The target was an adhesin biosynthesis transcription regulatory protein, or possibly one domain of it: MKKLRGIPLPEEKQGLVRYTCLCYRDLPKYTQEKIQRLCCEAGGAYSAALWEVMCTRETVTAIALRHHVGESTLYRARKEFYVRWFRKR

The starting design was a 91-residue minibinder: SQAEVNELIKEEIKNLVFIMSKVFEGKPKNLAIIEELAKFAIPLFPELMREAGADDAGEIRELAAQFEVALRRVKNKKLRRRLLRRWKKAQ

Backbone model:
């Protein structure tokens, strides 16, 4: 995994988030629900697109096109998702 | 706060131990992804220990022990050896 610029987390924490999300189907229910909540909180109207950004290997470009949303919108939502992951509810 | 972040990191490690236990049961769905998760989690243990107060150190050592048990139970021999080598180096 390549470290994402502009996200205020070290590579290890970014990797932990990304690859946990990629294992979505194998996660305990509590963690699946956390991912869903964070997609709603960080993604708003674009929560489904954000879920695809985090939980699939599709590119942000492809997801943005399919959901009719700007790439910059998804990049900002992704950043917020990572930040919120380490925020206590 | 850093304490709050550290608590959430501990929860992520517990999730990983859970997923790795599924590998031991012979039902892994995403071994490559589990390998990457383990590789990202390994360096976080010494970070947690450096930040630990007296109350936290015992819990972190217990998590490290559970994580090592999970690593040793990985059925794929080549993957197990790679991950244990990384684990030993990080300690």
């Amino acid at each position: 995994m390549k470290k994402l610029r502009g996200i205020p987390l070290p590579e290890e924490k970014q990797g932990l988030v990304r690859y946990t999300c990629l294992c979505y189907r194998d996660l305990p229910k509590y963690t699946q629900e956390k991912i869903q909540r964070l997609c709603c909180e960080a993604g708003g109207a674009y929560s489904a697109a954000l879920w695809e950004v985090m939980c699939t290997r599709e590119t942000v470009t492809a997801i943005a096109l399919r959901h009719h949303v700007g790439e910059s919108t998804l990049y900002r939502a992704r950043k917020e998702f990572y930040v919120r992951w380490f925020r206590k509810r | 706060s850093q304490a709050e972040v550290n608590e959430l990191i501990k929860e992520e490690i517990k999730n990983l131990v859970f997923i790795m236990s599924k590998v031991f049961e012979g039902k892994p769905k995403n071994l490559a992804i589990i390998e990457e998760l383990a590789k990202f989690a390994i360096p976080l243990f010494p970070e947690l220990m450096r930040e630990a107060g007296a109350d936290d150190a015992g819990e972190i050592r217990e998590l490290a022990a559970q994580f090592e048990v999970a690593l040793r139970r990985v059925k794929n021999k080549k993957l197990r050896r790679r991950l244990l080598r990384r684990w030993k180096k990080a300690q």

The site was mostly helical. The binder's first helix lay against target Lys13, Leu16, Leu27, Pro28, Thr31 and the stretch from Trp85 to Arg87, while its second covered target Glu12, Leu16, Tyr19, Thr20 and Cys23. All structures and binding changes here were computed, and none was measured in the lab. Each trial made one or more swaps in the incumbent, meaning the best design up to that point.

Trial 1 was F40Y in the second helix, where Phe40 rested against target Met1, Glu11, Glu12, Gly15 and Tyr19. The outcome was a predicted gain in binding, and the variant became the incumbent. Tyr40 kept the same neighbours and donated or accepted a hydrogen bond at the backbone of target Met1. Tyrosine probably suited this partly polar spot because it preserved the ring while adding a hydroxyl.

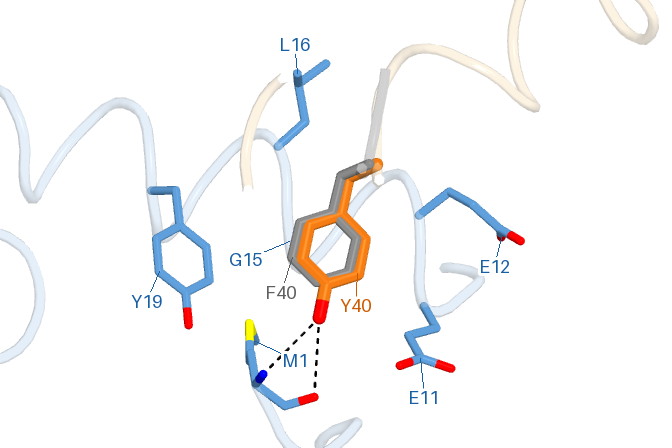
F40Y, with the old side chain in gray, the new one in orange, and target Met1, Glu12 and Tyr19 among the residues in blue. Here and below, any dashes link polar atoms that lie close in one sampled model; some don't hold up in repeat predictions, and the text doesn't count them.

Trial 2, I13V, shortened a first-helix residue that had no stable contact with the target. Predicted binding came out weaker than for the incumbent. Val13 made no lasting contact either, but binder Leu37 lost touch with target Leu16. The missing methyl group may have helped support the binder's own helices.

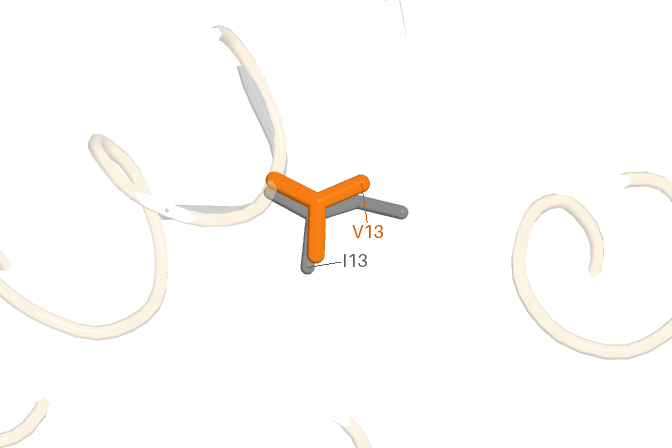
I13V, with no target residue near enough to be shown.

Trial 3 combined N30K and L44K in the second helix. Asn30 had hydrogen-bonded to target Asp26, and Leu44 had leaned on target Glu12. The binder was predicted to hold the target far less tightly. It could not be placed reliably, so no contacts explained the loss and neither swap could be singled out. Putting lysines near acidic residues was evidently not enough.

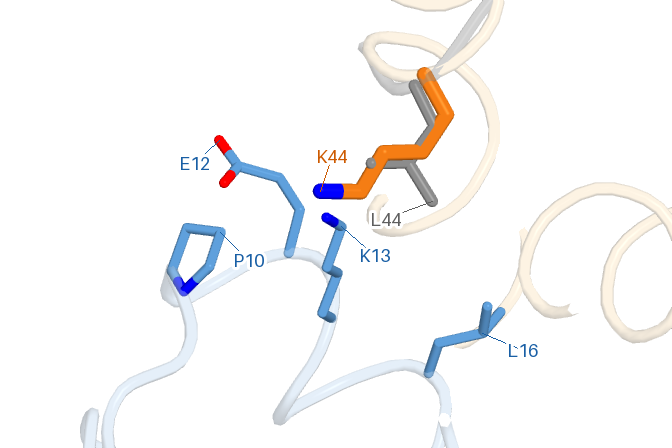
L44K, overlaid on the earlier design's pose, beside target Pro10, Glu12, Lys13 and Leu16.

Trial 4 was L37F, midway along the second helix, where Leu37 sat against target Leu16, Tyr19 and Thr20. Modelled engagement of the target waned. Phe37 kept those partners and reached target Cys23, but among other shifts, binder Ile33 left target Tyr19 and binder Glu12 lost its salt bridge to target Lys34. The larger ring may have displaced its neighbours.

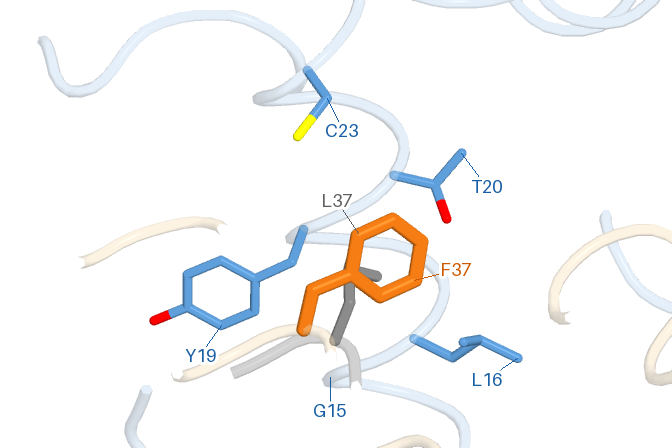
L37F among target Leu16, Tyr19, Thr20 and Cys23.

Trial 5, I9Q, replaced a first-helix isoleucine that touched target Lys13 and Phe86. The result was a loss of predicted binding. Gln9 only grazed Lys13, and despite new contacts elsewhere, binder Asn15 lost its hydrogen bond to target Thr31. A long, flexible amide was probably a poor substitute for a compact, branched side chain.

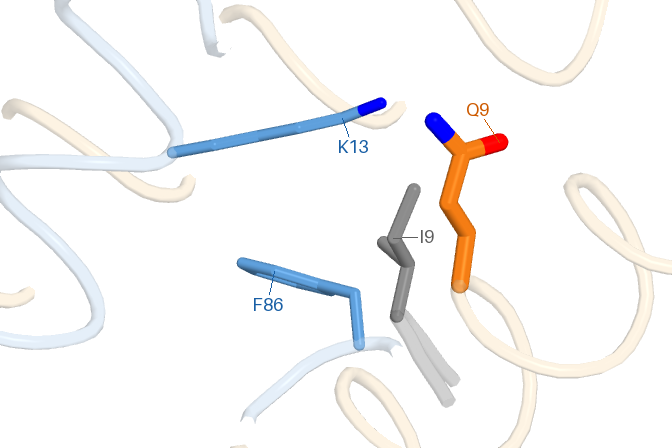
I9Q beside target Lys13 and Phe86.

Trial 6 paired I9L, at the same spot by target Lys13 and Phe86, with E36D, where the second helix met target Tyr19. Computed binding was weaker than the incumbent's. Asp36 still touched Tyr19, while Leu9 only brushed target Lys13, Leu16 and Phe86, and binder Lys29 came near the like-charged target Arg25. Looser packing or repulsion could have contributed, though the swaps were not tested separately.

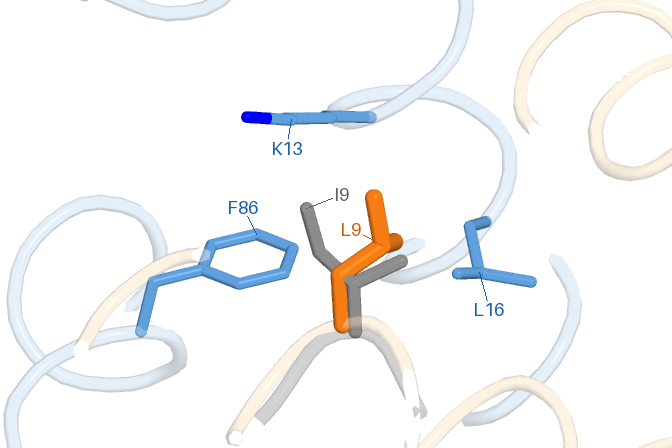
I9L beside target Lys13, Leu16 and Phe86.

Trial 7 was I19L in the first helix, where the incumbent's Ile19 touched target Leu27. In the prediction, the binder held on about as tightly, so the swap was not kept. Leu19 reached target Cys23 and Asp26 as well as Leu27, and binder Glu12 traded its salt bridge with target Lys34 for a hydrogen bond to target Thr20. This patch seemed to accept either aliphatic shape.

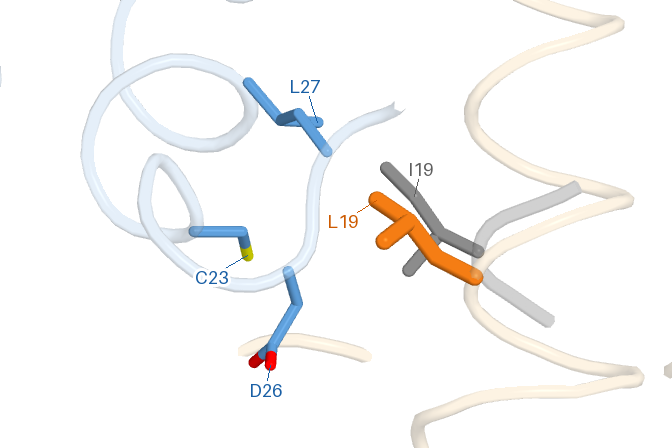
I19L against target Cys23, Asp26 and Leu27.

Trial 8, L37I, returned to the leucine lying on target Leu16, Tyr19 and Thr20. Predicted engagement declined. Ile37 made only glancing contact with target Tyr19 and Cys23. Since isoleucine is the same size as leucine but branches nearer the backbone, this result and the phenylalanine one suggested that shape mattered here beyond hydrophobicity.

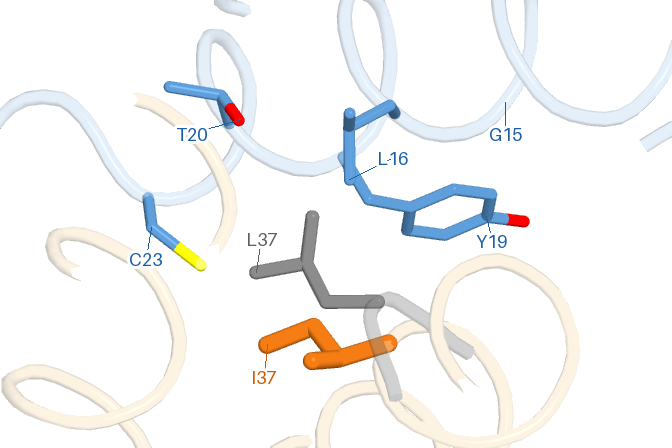
L37I among target Leu16, Tyr19, Thr20 and Cys23.

Trial 9, N30Q, lengthened the binder amide that hydrogen-bonded to target Asp26. The outcome was no real change in predicted binding, and the incumbent stayed. Gln30 scarcely reached Asp26, while binder Ile19 picked up target Cys23. The hydrogen bond was perhaps dispensable, or offset by small adjustments elsewhere.

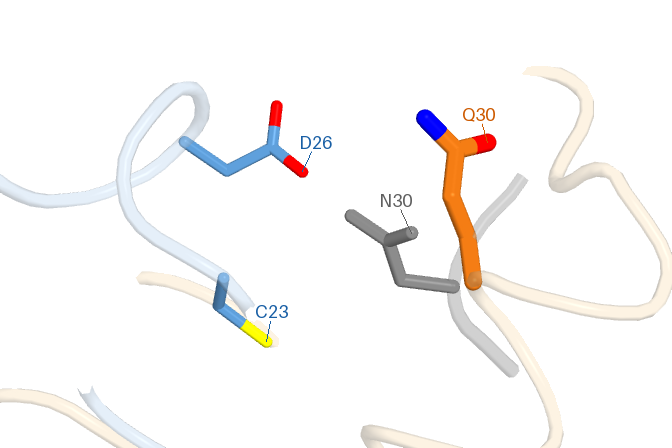
N30Q near target Cys23 and Asp26.

Trial 10 combined L37A and Y40E. Leu37 had covered target Leu16, Tyr19 and Thr20, and Tyr40 the adjoining surface around target Gly15 and Met1. Predicted binding came out far weaker than for the incumbent, and no trustworthy bound arrangement emerged. Removing two large side chains probably stripped away central packing, and Glu40 may also have been repelled by target Glu11 and Glu12.

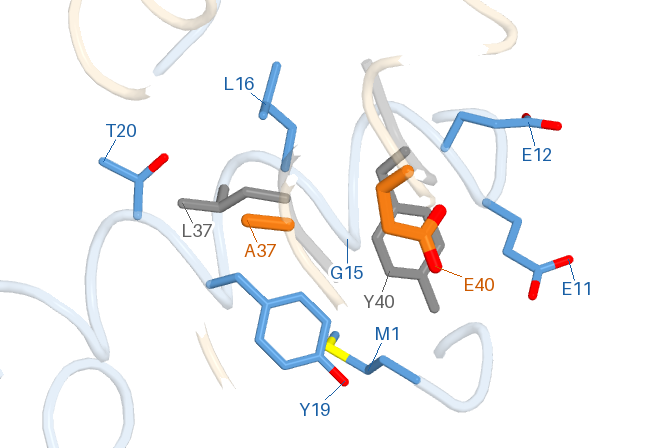
Y40E and L37A, with target Met1, Glu11, Glu12, Leu16 and Tyr19.

Trial 11 brought together E12G and V23R. The binder's Glu12, in the first helix, touched target Leu16, hydrogen-bonded to Trp85 and formed a salt bridge with Lys34, whereas its loop residue Val23 had no stable target contact. The binder was predicted to bind far more tightly, and both swaps entered the incumbent. Gly12 only skimmed target Leu16, and Arg23 found no steady partner. However, binder Glu11 took over the bridge to target Lys34, and binder Ile19 and Phe24 met target Cys23 and Asp26, respectively. Removing a side chain may have let the helix settle better, although Arg23 could also have contributed.

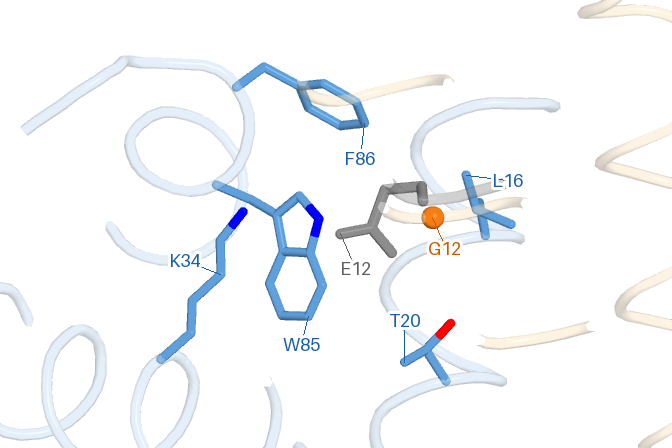
E12G facing target Leu16, Thr20, Lys34, Trp85 and Phe86.

Trial 12 was I9T. By then Ile9 touched only target Lys13, having lost Phe86 in the previous trial. Modelled engagement intensified, and the swap was kept. Thr9 lightly touched target Lys13, Leu16 and Phe86, while binder Val5 gained target Phe86 and binder Leu8 gained target Lys88. Unlike glutamine or leucine, threonine retains isoleucine's early branch in a smaller form, which may have let neighbours approach. Those other swaps were made before Gly12 arrived, though, so the comparison was imperfect.

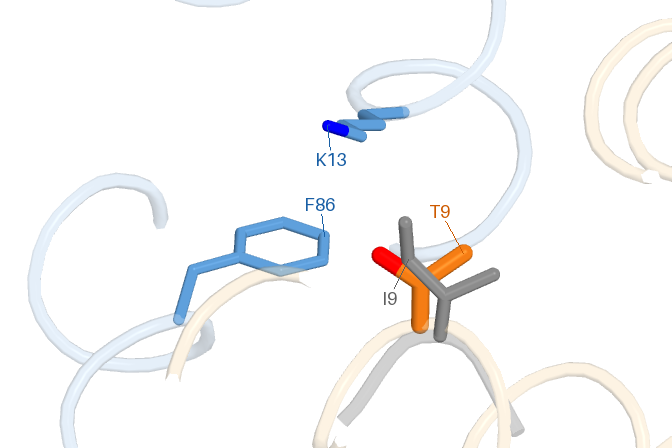
I9T beside target Lys13 and Phe86.

Trial 13, F45I, changed a second-helix residue with no persistent target contact. The result was a gain in computed binding, making this the incumbent. Ile45 also stayed off the target, but binder Glu4, Val5 and Glu7 gained contacts with target Arg87, Lys13 and Lys88, respectively, and binder Glu47 no longer sat near the like-charged target Glu12. The effect was presumably indirect, perhaps through repacking within the binder.

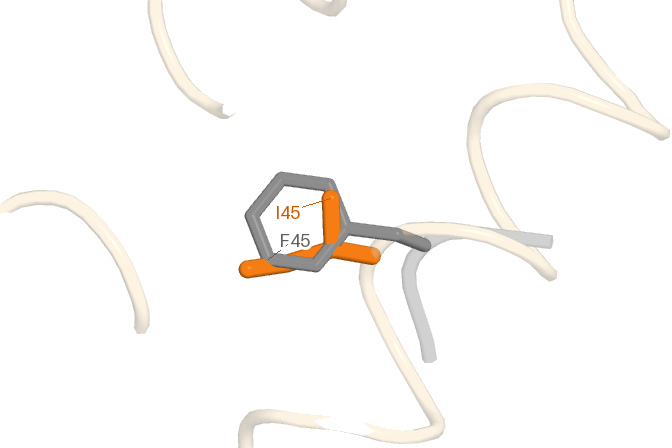
F45I, with no target residue within drawing range.

Trial 14 placed N15D and S21E in the first helix. Asn15 had hydrogen-bonded to target Tyr30 and Thr31, while Ser21 had no regular partner on the target. Predicted binding was about equal to the incumbent's, and neither swap was retained. Asp15 kept the bond to Thr31 and touched target Pro28 but lost Tyr30, and Glu21 stayed clear. A new salt bridge from binder Arg23 to target Asp26 may have offset the loss of the one from binder Glu11 to target Lys34.

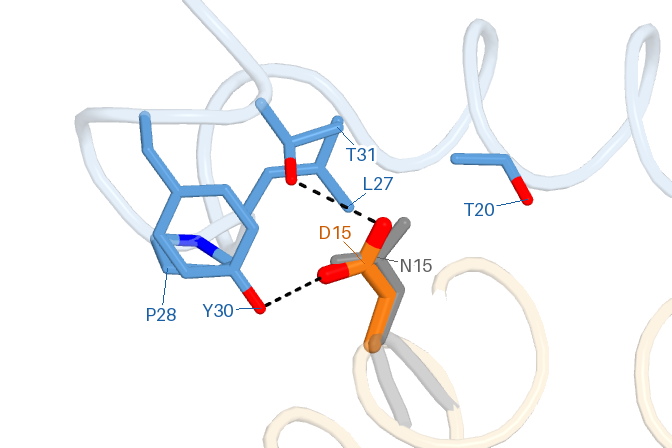
N15D near target Pro28, Tyr30 and Thr31.

Trial 15, G12I, restored a side chain where the binder's glycine just grazed target Leu16. The modelled binder held the target less tightly. Ile12 packed against target Leu16, Val17 and Trp85, yet binder Val5 lost target Lys13 and Phe86, and binder Phe18 lost target Leu27. Bulk here probably propped the helix away from its other contacts, consistent with the earlier result on removing glutamate.

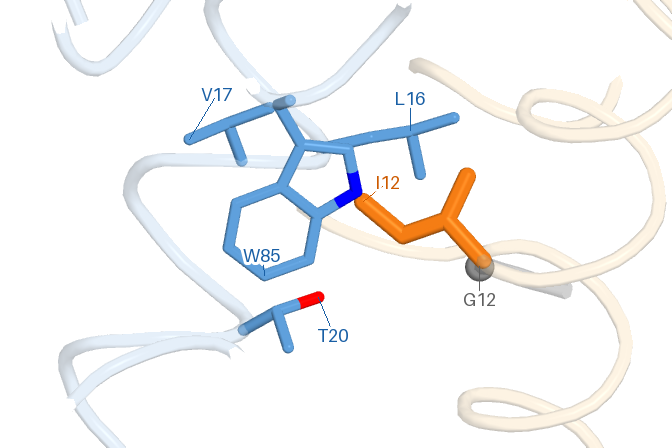
G12I facing target Leu16, Val17, Thr20 and Trp85.

Trial 16 was F18I, at a first-helix ring spanning target Leu27 and Pro28. Predicted engagement weakened. Ile18 reached only Pro28, and a new hydrogen bond from binder Lys22 to the backbone of target Asp26 did not make up the difference. The broad ring likely covered this nonpolar loop patch better.

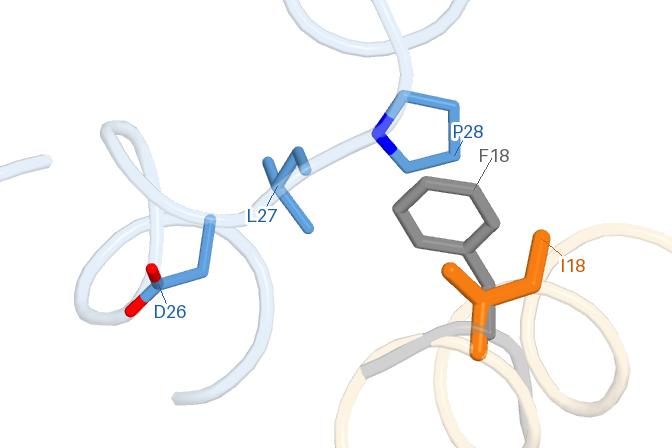
F18I beside target Asp26, Leu27 and Pro28.

Trial 17 combined E4R and I34M. In the first helix, Glu4 lay against target Arg87 and Lys88 and hydrogen-bonded to the latter's backbone, while Ile34 in the second just brushed target Cys23. The outcome was a large loss of predicted binding. Arg4 retained only packing against Lys88, Met34 had no stable contact, and binder Glu7, Asn30 and Ile33 each lost an interaction. Placing arginine beside two basic target residues was a plausible cause, but the methionine's share remained unknown.

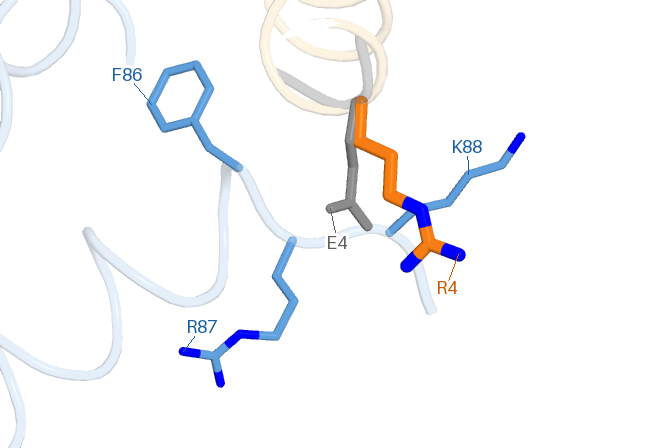
E4R near target Phe86, Arg87 and Lys88.

The best design overall came from trial 13 and carried I9T, E12G, V23R, F40Y and F45I. It was predicted to bind far better than the starting design, with a confidently modelled interface. Its sequence was: SQAEVNELTKEGIKNLVFIMSKRFEGKPKNLAIIEELAKYAIPLIPELMREAGADDAGEIRELAAQFEVALRRVKNKKLRRRLLRRWKKAQ

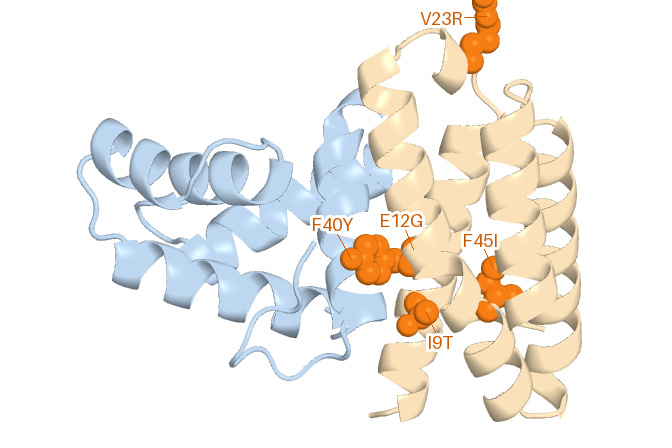
The final complex, with the target in pale blue, the binder in pale orange and the side chains that differ from the start as orange spheres.

For this target, the predictions favored a second binder helix with Leu37 on target Leu16, Tyr19 and Thr20, and Tyr40 offering both a ring and a hydrogen bond to the backbone of target Met1. Binder Ile33 and Leu44 flanked that pair. On the first helix, they favored aromatic Phe18 over target Leu27 and Pro28, isoleucine or leucine at 19, and a hydrogen-bonding group at 15 for target Thr31. They also favored compact residues facing target Lys13 and Leu16, namely glycine at binder position 12 and, alongside it, threonine at 9. In that arrangement binder Val5 and Leu8 reached target Phe86, and binder Glu4, Glu7 and Glu11 lay by the target's basic Arg87, Lys88 and Lys34.

The predictions argued against reshaping binder Leu37, filling position 12 with a bulky side chain, putting glutamine at 9, or trimming Phe18 or Ile13. Positive charge at binder positions 4, 30 or 44 and an acid at 40 were also suspect, though each was tried only as part of a pair. Extra contacts at the swapped residue were a poor guide, since predicted binding seemed to depend more on how both helices sat against the target.